A binder for this site on the DUF5071 domain-containing protein from Streptomyces faces a mixed chemical surface. Tryptophan, phenylalanine, methionine and proline side chains lie among aspartates and exposed peptide groups, spread over helices and loops. Covering the nonpolar groups is generally favorable, but polar neighbors that lose their water need new partners.

Target sequence: MPDPTPAARSLSQAIDGGDSRQVNETTREFVEKLTFATADEILAMLEDVLTEDWMALPPWARNLAYRLACLQRPDDPQLLREAASDLLSFGPDWDTFAEDLKRRAAKLE

The binder is a nanobody (VHH) of 115 residues, with this starting sequence: QLQLVESGGGLVQAGGSMRLSCAASRNSGIGFMGWHRQAPGKQRELVAKIFRDGTKYADSVKGRFTISRDNTKNTVYLQMNSLKVEDTAVYYCAAELHFSAPKYWGQGTQVTVSS

Here is the predicted structure of the unmutated complex.
């Protein structure tokens, strides 16, 4: 079972360490694990990693994780609201997309 | 492309203070901004990161360094107090984007702390 949590932790360590070869390797493993993970596995990974350090994952990695989870569970209003909240935390570039997610969640509730 | 320009480095006595600045050529797509440093013969290490109101610091600088960001100027600052000789390094500004895995790096500014 491709649990993405170990790959996320390895990416987090590599990003802050500065070794470009290690960053490339951990990035590729992370993307592979996410691609084969279920939404439940992705969300469990996000909770584990971000509760310890909400800045542990780079912004692109958090964005990809939430997008893949939302693609798997497009009718889950709690998930859509969680993804929207994360996008809003990264500044105004994503505000329109986050509002769309919140609007979709409201229609499902 | 995003360009990051550091300024404010130089020579300072131990116990002193210094403020580094990093200006970004644009604000679009930037998530985290921060500072790393590299002492001679050592690997580059994280010093501090900031995103909106959230910050993260290396243990070695916690309580002495403060990172802040002025979004109206696309500028991040590192206030360094109670400087130690071991803080001597080249300090690099870095940005982590929403859309791209690679970090963007500045050219670096030398900070030298003399005893």
């Amino acid at each position: 079972m491709p649990d993405p949590t170990p790959a996320a932790r390895s990416l987090s360590q590599a990003i802050d360490g500065g070794d470009s070869r290690q960053v490339n390797e951990t990035t590729r493993e992370f993307v592979e694990k996410l691609t084969f993970a279920t939404a439940d596995e992705i969300l469990a990974m996000l909770e584990d990693v971000l509760t310890e350090d909400w800045m542990a994952l780079p912004p692109w990695a958090r964005n990809l994780a939430y997008r893949l989870a939302c693609l798997q569970r497009p009718d889950d209003p709690q998930l859509l609201r969680e993804a929207a909240s994360d996008l809003l935390s990264f500044g105004p570039d994503w505000d329109t997309f986050a509002e769309d997610l919140k609007r979709r969640a409201a229609k499902l509730e | 492309q995003l360009q990051l320009v550091e300024s404010g480095g130089g020579l300072v006595q131990a116990g002193g203070s210094m403020r580094l600045s990093c200006a970004a050529s644009r604000n679009s797509g930037i998530g985290f901004m921060g500072w790393h440093r590299q002492a001679p013969g050592k690997q580059r290490e994280l010093v501090a990161k900031i995103f909106r109101d959230g910050t993260k610091y290396a243990d070695s600088v916690k309580g002495r360094f403060t990172i802040s960001r002025d979004n109206t100027k696309n500028t991040v600052y590192l206030q360094m107090n109670s400087l130690k000789v071991e803080d001597t390094a080249v300090y690099y500004c870095a940005a982590e984007l929403h859309f791209s895995a690679p970090k963007y790096w500045g050219q670096g500014t030398q900070v030298t702390v003399s005893s």

All structures and binding outcomes here are predictions from modeled target–binder complexes, not measurements. Residues are numbered sequentially along each chain rather than by an antibody scheme. At the start, all three complementarity-determining regions (CDRs) and part of the framework meet the target. Each mutant is made from the running best and compared with it.

## Mutant 1: p.Gly54Arg

In CDR2, p.Gly54Arg is predicted to stabilize the complex, and this mutant becomes the running best. The glycine only grazes target Met55, whereas the arginine lies against target Trp54. Binder Arg52 meanwhile loses its hydrogen bond to the backbone of target Leu88. Covering the indole ring from a position that had no side chain appears to outweigh that loss.

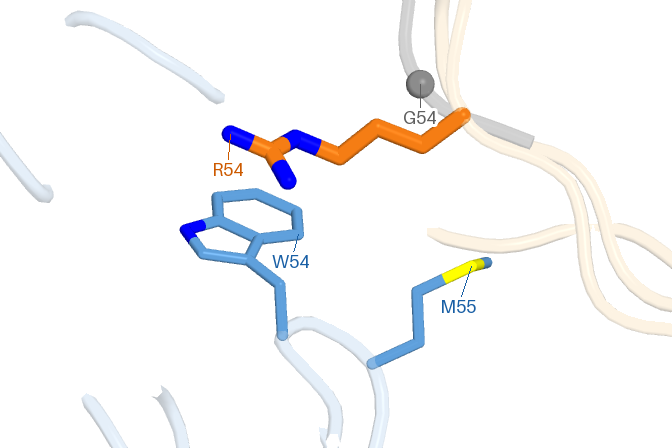
Binder p.Gly54Arg beside target Trp54 and Met55, with the old residue in gray, the new one in orange and target residues in blue. In every panel, a dashed line is a polar contact in that particular model; the text follows the consensus of the predictions, so the two can differ.

## Mutant 2: p.Lys49Gln

The CDR2 mutation p.Lys49Gln is predicted to be harmful, so the lysine stays. Binder Lys49 forms a salt bridge with target Asp16 and rests against target Met55. With glutamine, the model yields no reliable binding arrangement, so new contacts cannot be assigned. An amide can form hydrogen bonds but has no charge to offset the aspartate, which is a plausible source of the penalty.

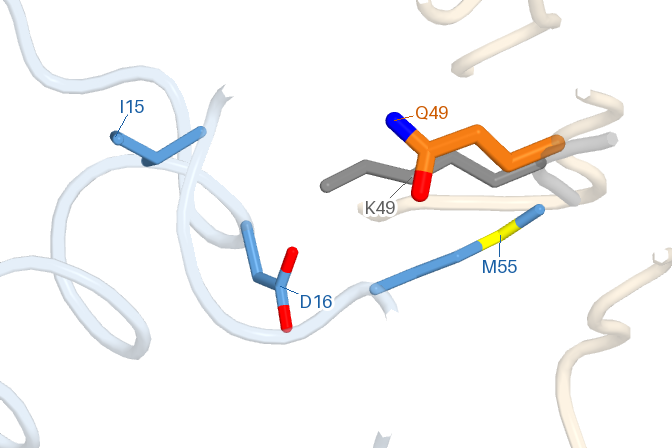
Binder p.Lys49Gln with target Ile15, Asp16 and Met55.

## Mutant 3: p.Ser100Ala

Predicted stability is essentially unchanged by p.Ser100Ala in CDR3, and the mutation is not carried forward. Serine and alanine alike make only glancing contact with target Trp60, suggesting that the hydroxyl contributes little to the interface.

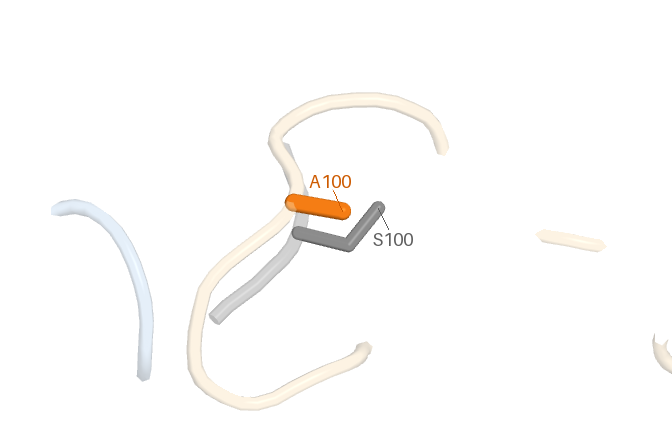
Binder p.Ser100Ala, with no target residue near enough to be drawn.

## Mutant 4: p.Arg54Lys

Exchanging one basic CDR2 residue for another, p.Arg54Lys, is predicted to be harmless but brings no gain, and the running best keeps arginine. Lysine takes over the contact with target Trp54. Both side chains can lay a run of methylene groups along an aromatic ring, so the guanidinium group itself seems dispensable.

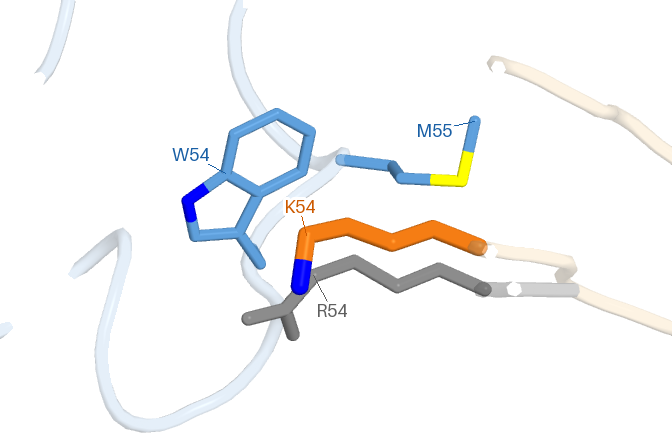
Binder p.Arg54Lys next to target Trp54 and Met55.

## Mutant 5: p.Phe32Tyr

Adding a hydroxyl in CDR1 through p.Phe32Tyr is predicted to be helpful, and the mutation is retained. The phenylalanine sits among target Trp54, Met55, Pro59 and Phe90. Tyrosine exchanges the Trp54 contact for one with target Pro58, keeps the others, and hydrogen bonds to the backbone of target Leu57. The likely advantage is that the ring still fills a nonpolar patch while its hydroxyl satisfies a peptide group there.

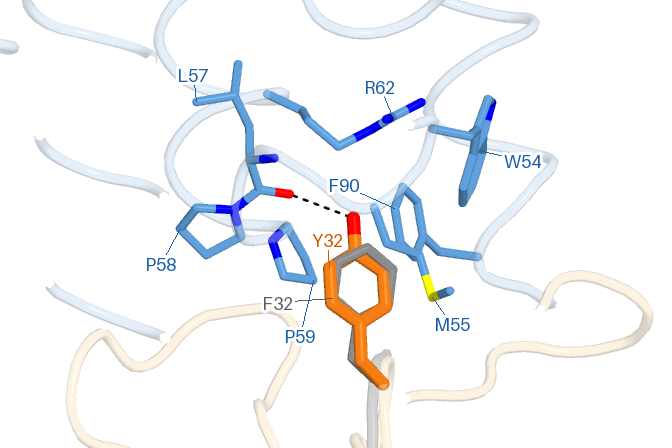
Binder p.Phe32Tyr among target Trp54, Met55, Leu57, Pro58, Pro59, Arg62 and Phe90.

## Mutant 6: p.Tyr32Pro

At the same CDR1 position, p.Tyr32Pro is predicted to destabilize the complex severely and is discarded. The tyrosine spans target Met55, Pro58, Pro59 and Phe90 and bonds to the Leu57 backbone, while the proline mutant cannot be placed on the target with confidence. Proline lacks both the reach of the aromatic ring and the hydroxyl, and its constrained backbone may also distort the loop.

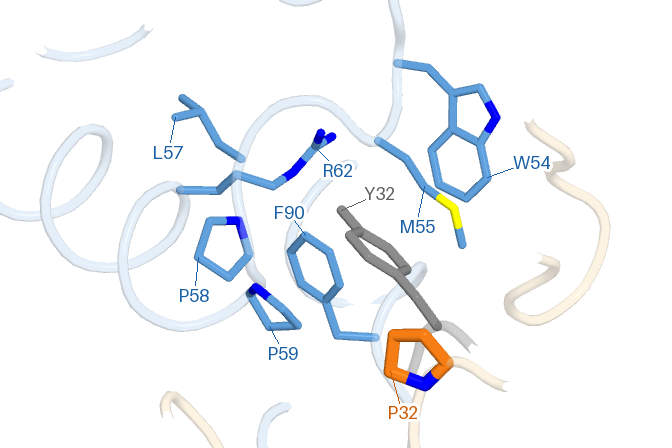
Binder p.Tyr32Pro with target Trp54, Met55, Leu57, Pro58, Pro59, Arg62 and Phe90.

## Mutant 7: p.Arg54Tyr

An aromatic substitution in CDR2, p.Arg54Tyr, is predicted to be neutral, so arginine remains. Tyrosine preserves the contact with target Trp54 and extends to Met55. Elsewhere, binder Ser28 gains a hydrogen bond to target Asp93, and binder Tyr32 and Glu96 meet target Leu57 and Pro59, respectively. These additions bring no evident benefit. Since arginine, lysine and tyrosine fare alike, this position seems to need enough bulk to reach the tryptophan, whatever the charge.

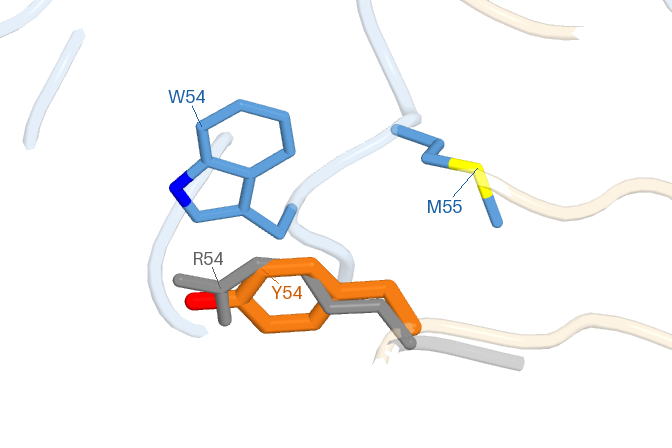
Binder p.Arg54Tyr alongside target Trp54 and Met55.

## Mutant 8: p.Lys103Ile

The CDR3 mutation p.Lys103Ile is predicted to stabilize the complex and joins the running best. Lysine touches target Ile15 and hydrogen bonds to its backbone; isoleucine keeps only the nonpolar contact. Binder framework residue His36 now bonds to that backbone instead, binder Leu97 gains a main-chain hydrogen bond with target Trp60, and binder Tyr32 reaches target Leu57. A branched hydrocarbon probably suits target Ile15 better than a charged group that is costly to desolvate, although the surrounding adjustments may contribute.

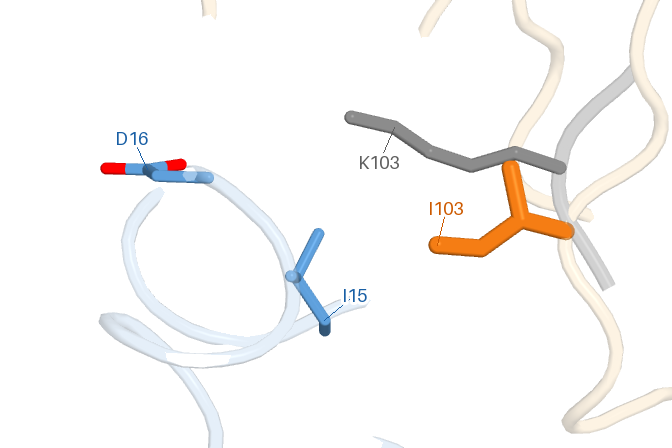
Binder p.Lys103Ile near target Ile15 and Asp16.

## Mutant 9: p.Leu97Val

Shortening a CDR3 side chain with p.Leu97Val makes no appreciable difference to the prediction, and leucine is kept. The leucine's main chain hydrogen bonds with that of target Trp60, whereas valine merely brushes target Pro59 and Trp60. Binder His98 also loses its main-chain bond to that tryptophan. The contacts do not explain why these losses are tolerated.

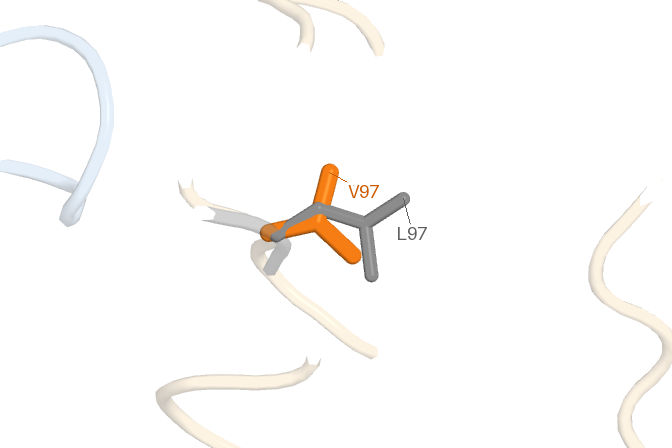
Binder p.Leu97Val, with no target residue within drawing range.

## Mutant 10: p.Gly29Glu

In CDR1, p.Gly29Glu is predicted to be neither helpful nor harmful and is not adopted. The glycine backbone donates a hydrogen bond to target Asp93, while glutamate has no persistent contact with the target. That bond may be worth little, and the new carboxylate may avoid repulsion by staying in solvent.

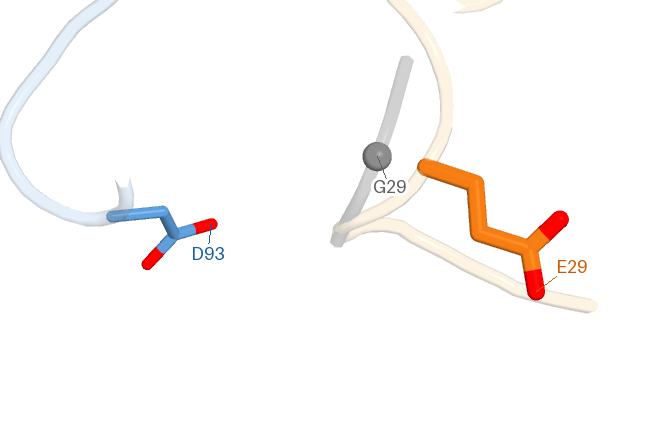
Binder p.Gly29Glu and target Asp93.

## Mutant 11: p.Lys49Val

Placing valine in CDR2 by p.Lys49Val is predicted to be very harmful, leaving the running best unchanged. No dependable model of the mutant complex emerges. Valine is short and uncharged, so it cannot reproduce the lysine's salt bridge to target Asp16 and may also fall short of target Met55. Unlike glutamine, it offers the aspartate no side-chain hydrogen bond, which could account for the larger penalty.

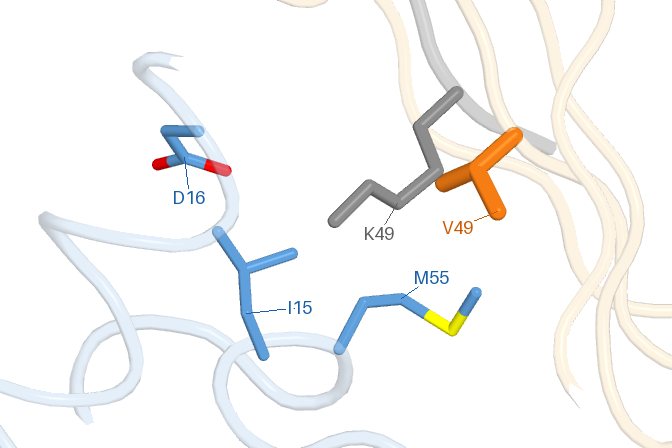
Binder p.Lys49Val with target Ile15, Asp16 and Met55.

## Mutant 12: p.Lys49Phe

A larger nonpolar substitution at this position, p.Lys49Phe, is predicted to destabilize the complex strongly and is set aside. The mutant's binding geometry is uncertain. Phenylalanine could in principle replace the lysine's contact with target Met55, but not its pairing with target Asp16. Hydrophobic bulk is apparently no substitute for that charge, and the rigid ring may crowd the site.

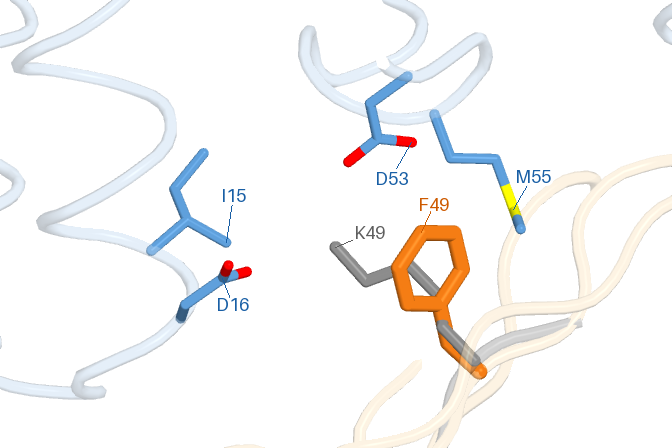
Binder p.Lys49Phe superimposed on the earlier design's pose, with target Ile15, Asp16, Asp53 and Met55.

## Mutant 13: p.Ser28His

With p.Ser28His in CDR1, the complex is predicted to be about as stable as before, and serine stays. The serine only skims target Asp93, whereas histidine forms a hydrogen bond to it. Together with the result at binder position 29, this suggests that bonds to this aspartate add little, perhaps because water serves it equally well.

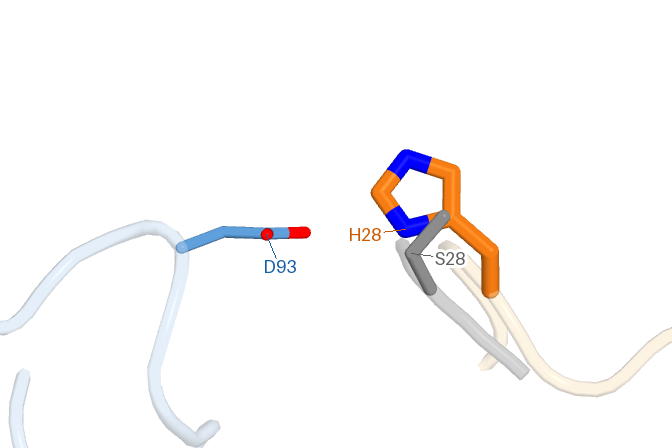
Binder p.Ser28His beside target Asp93.

## Mutant 14: p.Phe51His

The CDR2 mutation p.Phe51His is predicted to be helpful and is carried forward. Phenylalanine lies against target Trp54, Ser89 and Phe90. Histidine keeps the aromatic neighbors and hydrogen bonds to the backbone of target Ser89. Binder Arg52 also gains a bond to the backbone of target Gly91, while binder His98 loses its main-chain bond with target Trp60 and binder Trp105 leaves target Gly18. Imidazole plausibly fits this boundary because it combines a flat packing face with a polar edge.

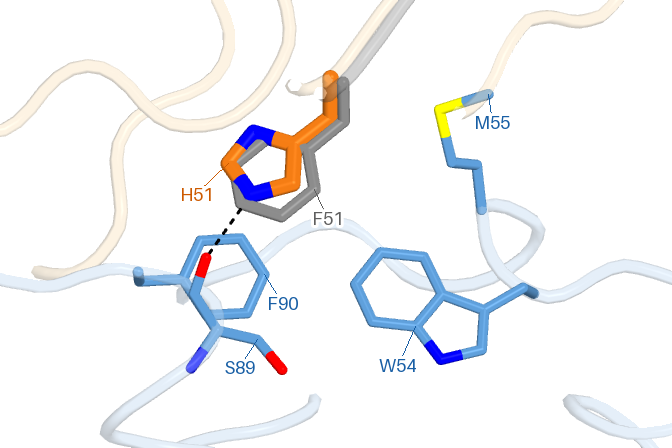
Binder p.Phe51His among target Trp54, Met55, Ser89 and Phe90.

## Mutant 15: p.His98Tyr

In CDR3, p.His98Tyr is predicted to stabilize the complex, giving a new running best. Histidine contacts target Pro59, Asn63, Phe90 and Trp94, and hydrogen bonds to the last of these. Tyrosine gives up that bond but keeps the packing, reaches target Leu87 and hydrogen bonds to target Asp86. Its backbone also bonds to target Asn63. The longer side chain seems to fill this region more completely while bringing a hydroxyl to the carboxylate.

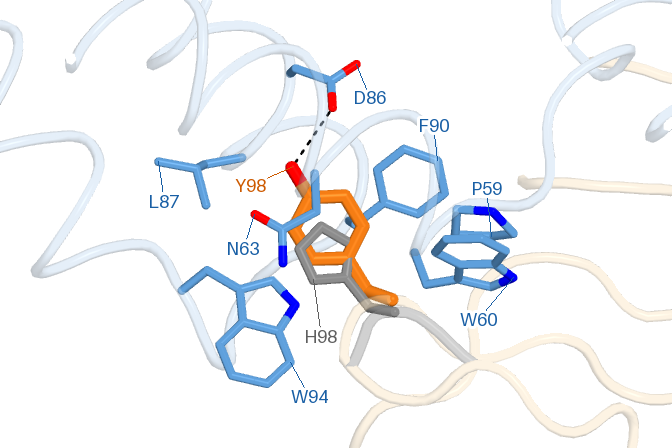
Binder p.His98Tyr with target Pro59, Trp60, Asn63, Asp86, Leu87, Phe90 and Trp94.

## Mutant 16: p.Ala101Pro

Introducing proline into CDR3 through p.Ala101Pro is predicted to be harmless, with no advantage, so alanine is retained. Either residue rests on target Trp60. The loop apparently accommodates the restricted backbone, and a small nonpolar side chain seems sufficient.

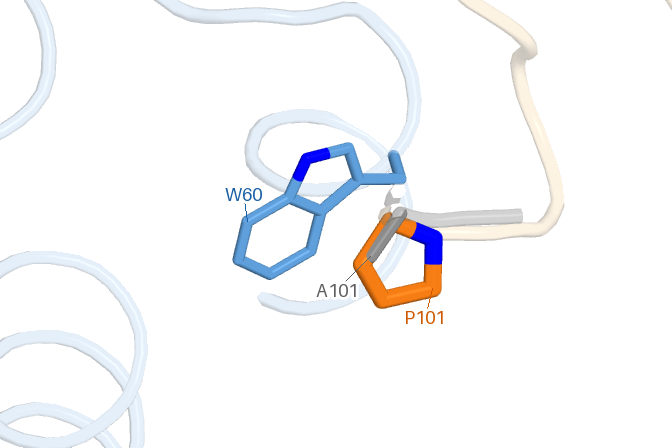
Binder p.Ala101Pro next to target Trp60.

## Mutant 17: p.Lys49His

For p.Lys49His in CDR2, a large destabilization is predicted, and the running best keeps lysine. The mutant has no trustworthy placement to compare with the lysine's contacts to target Asp16 and Met55. Histidine is shorter, less flexible and mostly uncharged at neutral pH. Every replacement tried here fares worse, consistent with a need for a long, positively charged side chain; flexible, polar glutamine may simply be the nearest mimic.

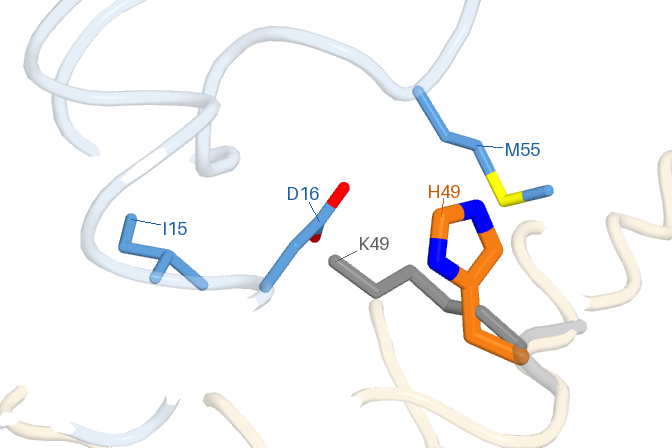
Binder p.Lys49His superimposed on the earlier design's pose, with target Ile15, Asp16 and Met55.

## Overall best and site preferences

The overall best is mutant 15, which carries p.Phe32Tyr/p.Phe51His/p.Gly54Arg/p.His98Tyr/p.Lys103Ile. Its complex is predicted to be far more stable than that of the starting design, and its interface is modeled with confidence.

Final sequence: QLQLVESGGGLVQAGGSMRLSCAASRNSGIGYMGWHRQAPGKQRELVAKIHRDRTKYADSVKGRFTISRDNTKNTVYLQMNSLKVEDTAVYYCAAELYFSAPIYWGQGTQVTVSS

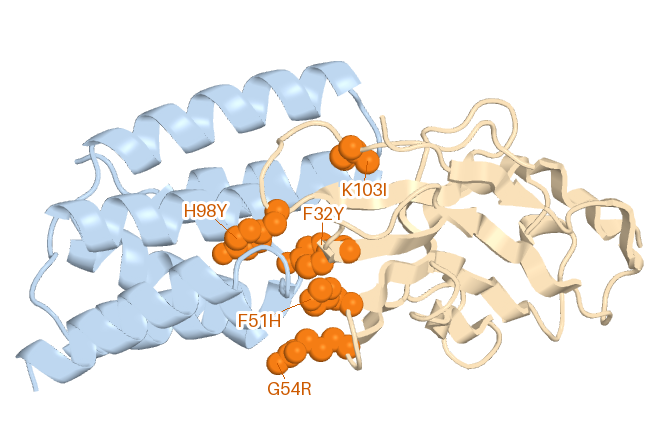
The whole final complex, with the target in pale blue, the binder in pale orange and side chains that differ from the start as orange spheres.

The predictions favor aromatic side chains that also hydrogen bond, arranged around target Phe90. Binder Tyr32 pairs with the backbone of target Leu57, binder His51 with the backbone of target Ser89, and binder Tyr98 with target Asp86. They also favor lysine at binder position 49 opposite target Asp16, an aspartate that the unvaried binder Lys56 engages as well. Binder position 103 does better with nonpolar isoleucine against target Ile15, and position 54 with a side chain large enough to cover target Trp54, whether arginine, lysine or tyrosine.

The changes to avoid, by the same predictions, are replacing binder Lys49 with an uncharged residue, especially a nonpolar or ring-bearing one, and putting proline at position 32. The substitutions tried at binder positions 28, 29, 97, 100 and 101 matter little. In these models, an added hydrogen bond is most useful when it comes from a side chain that also packs well against the target.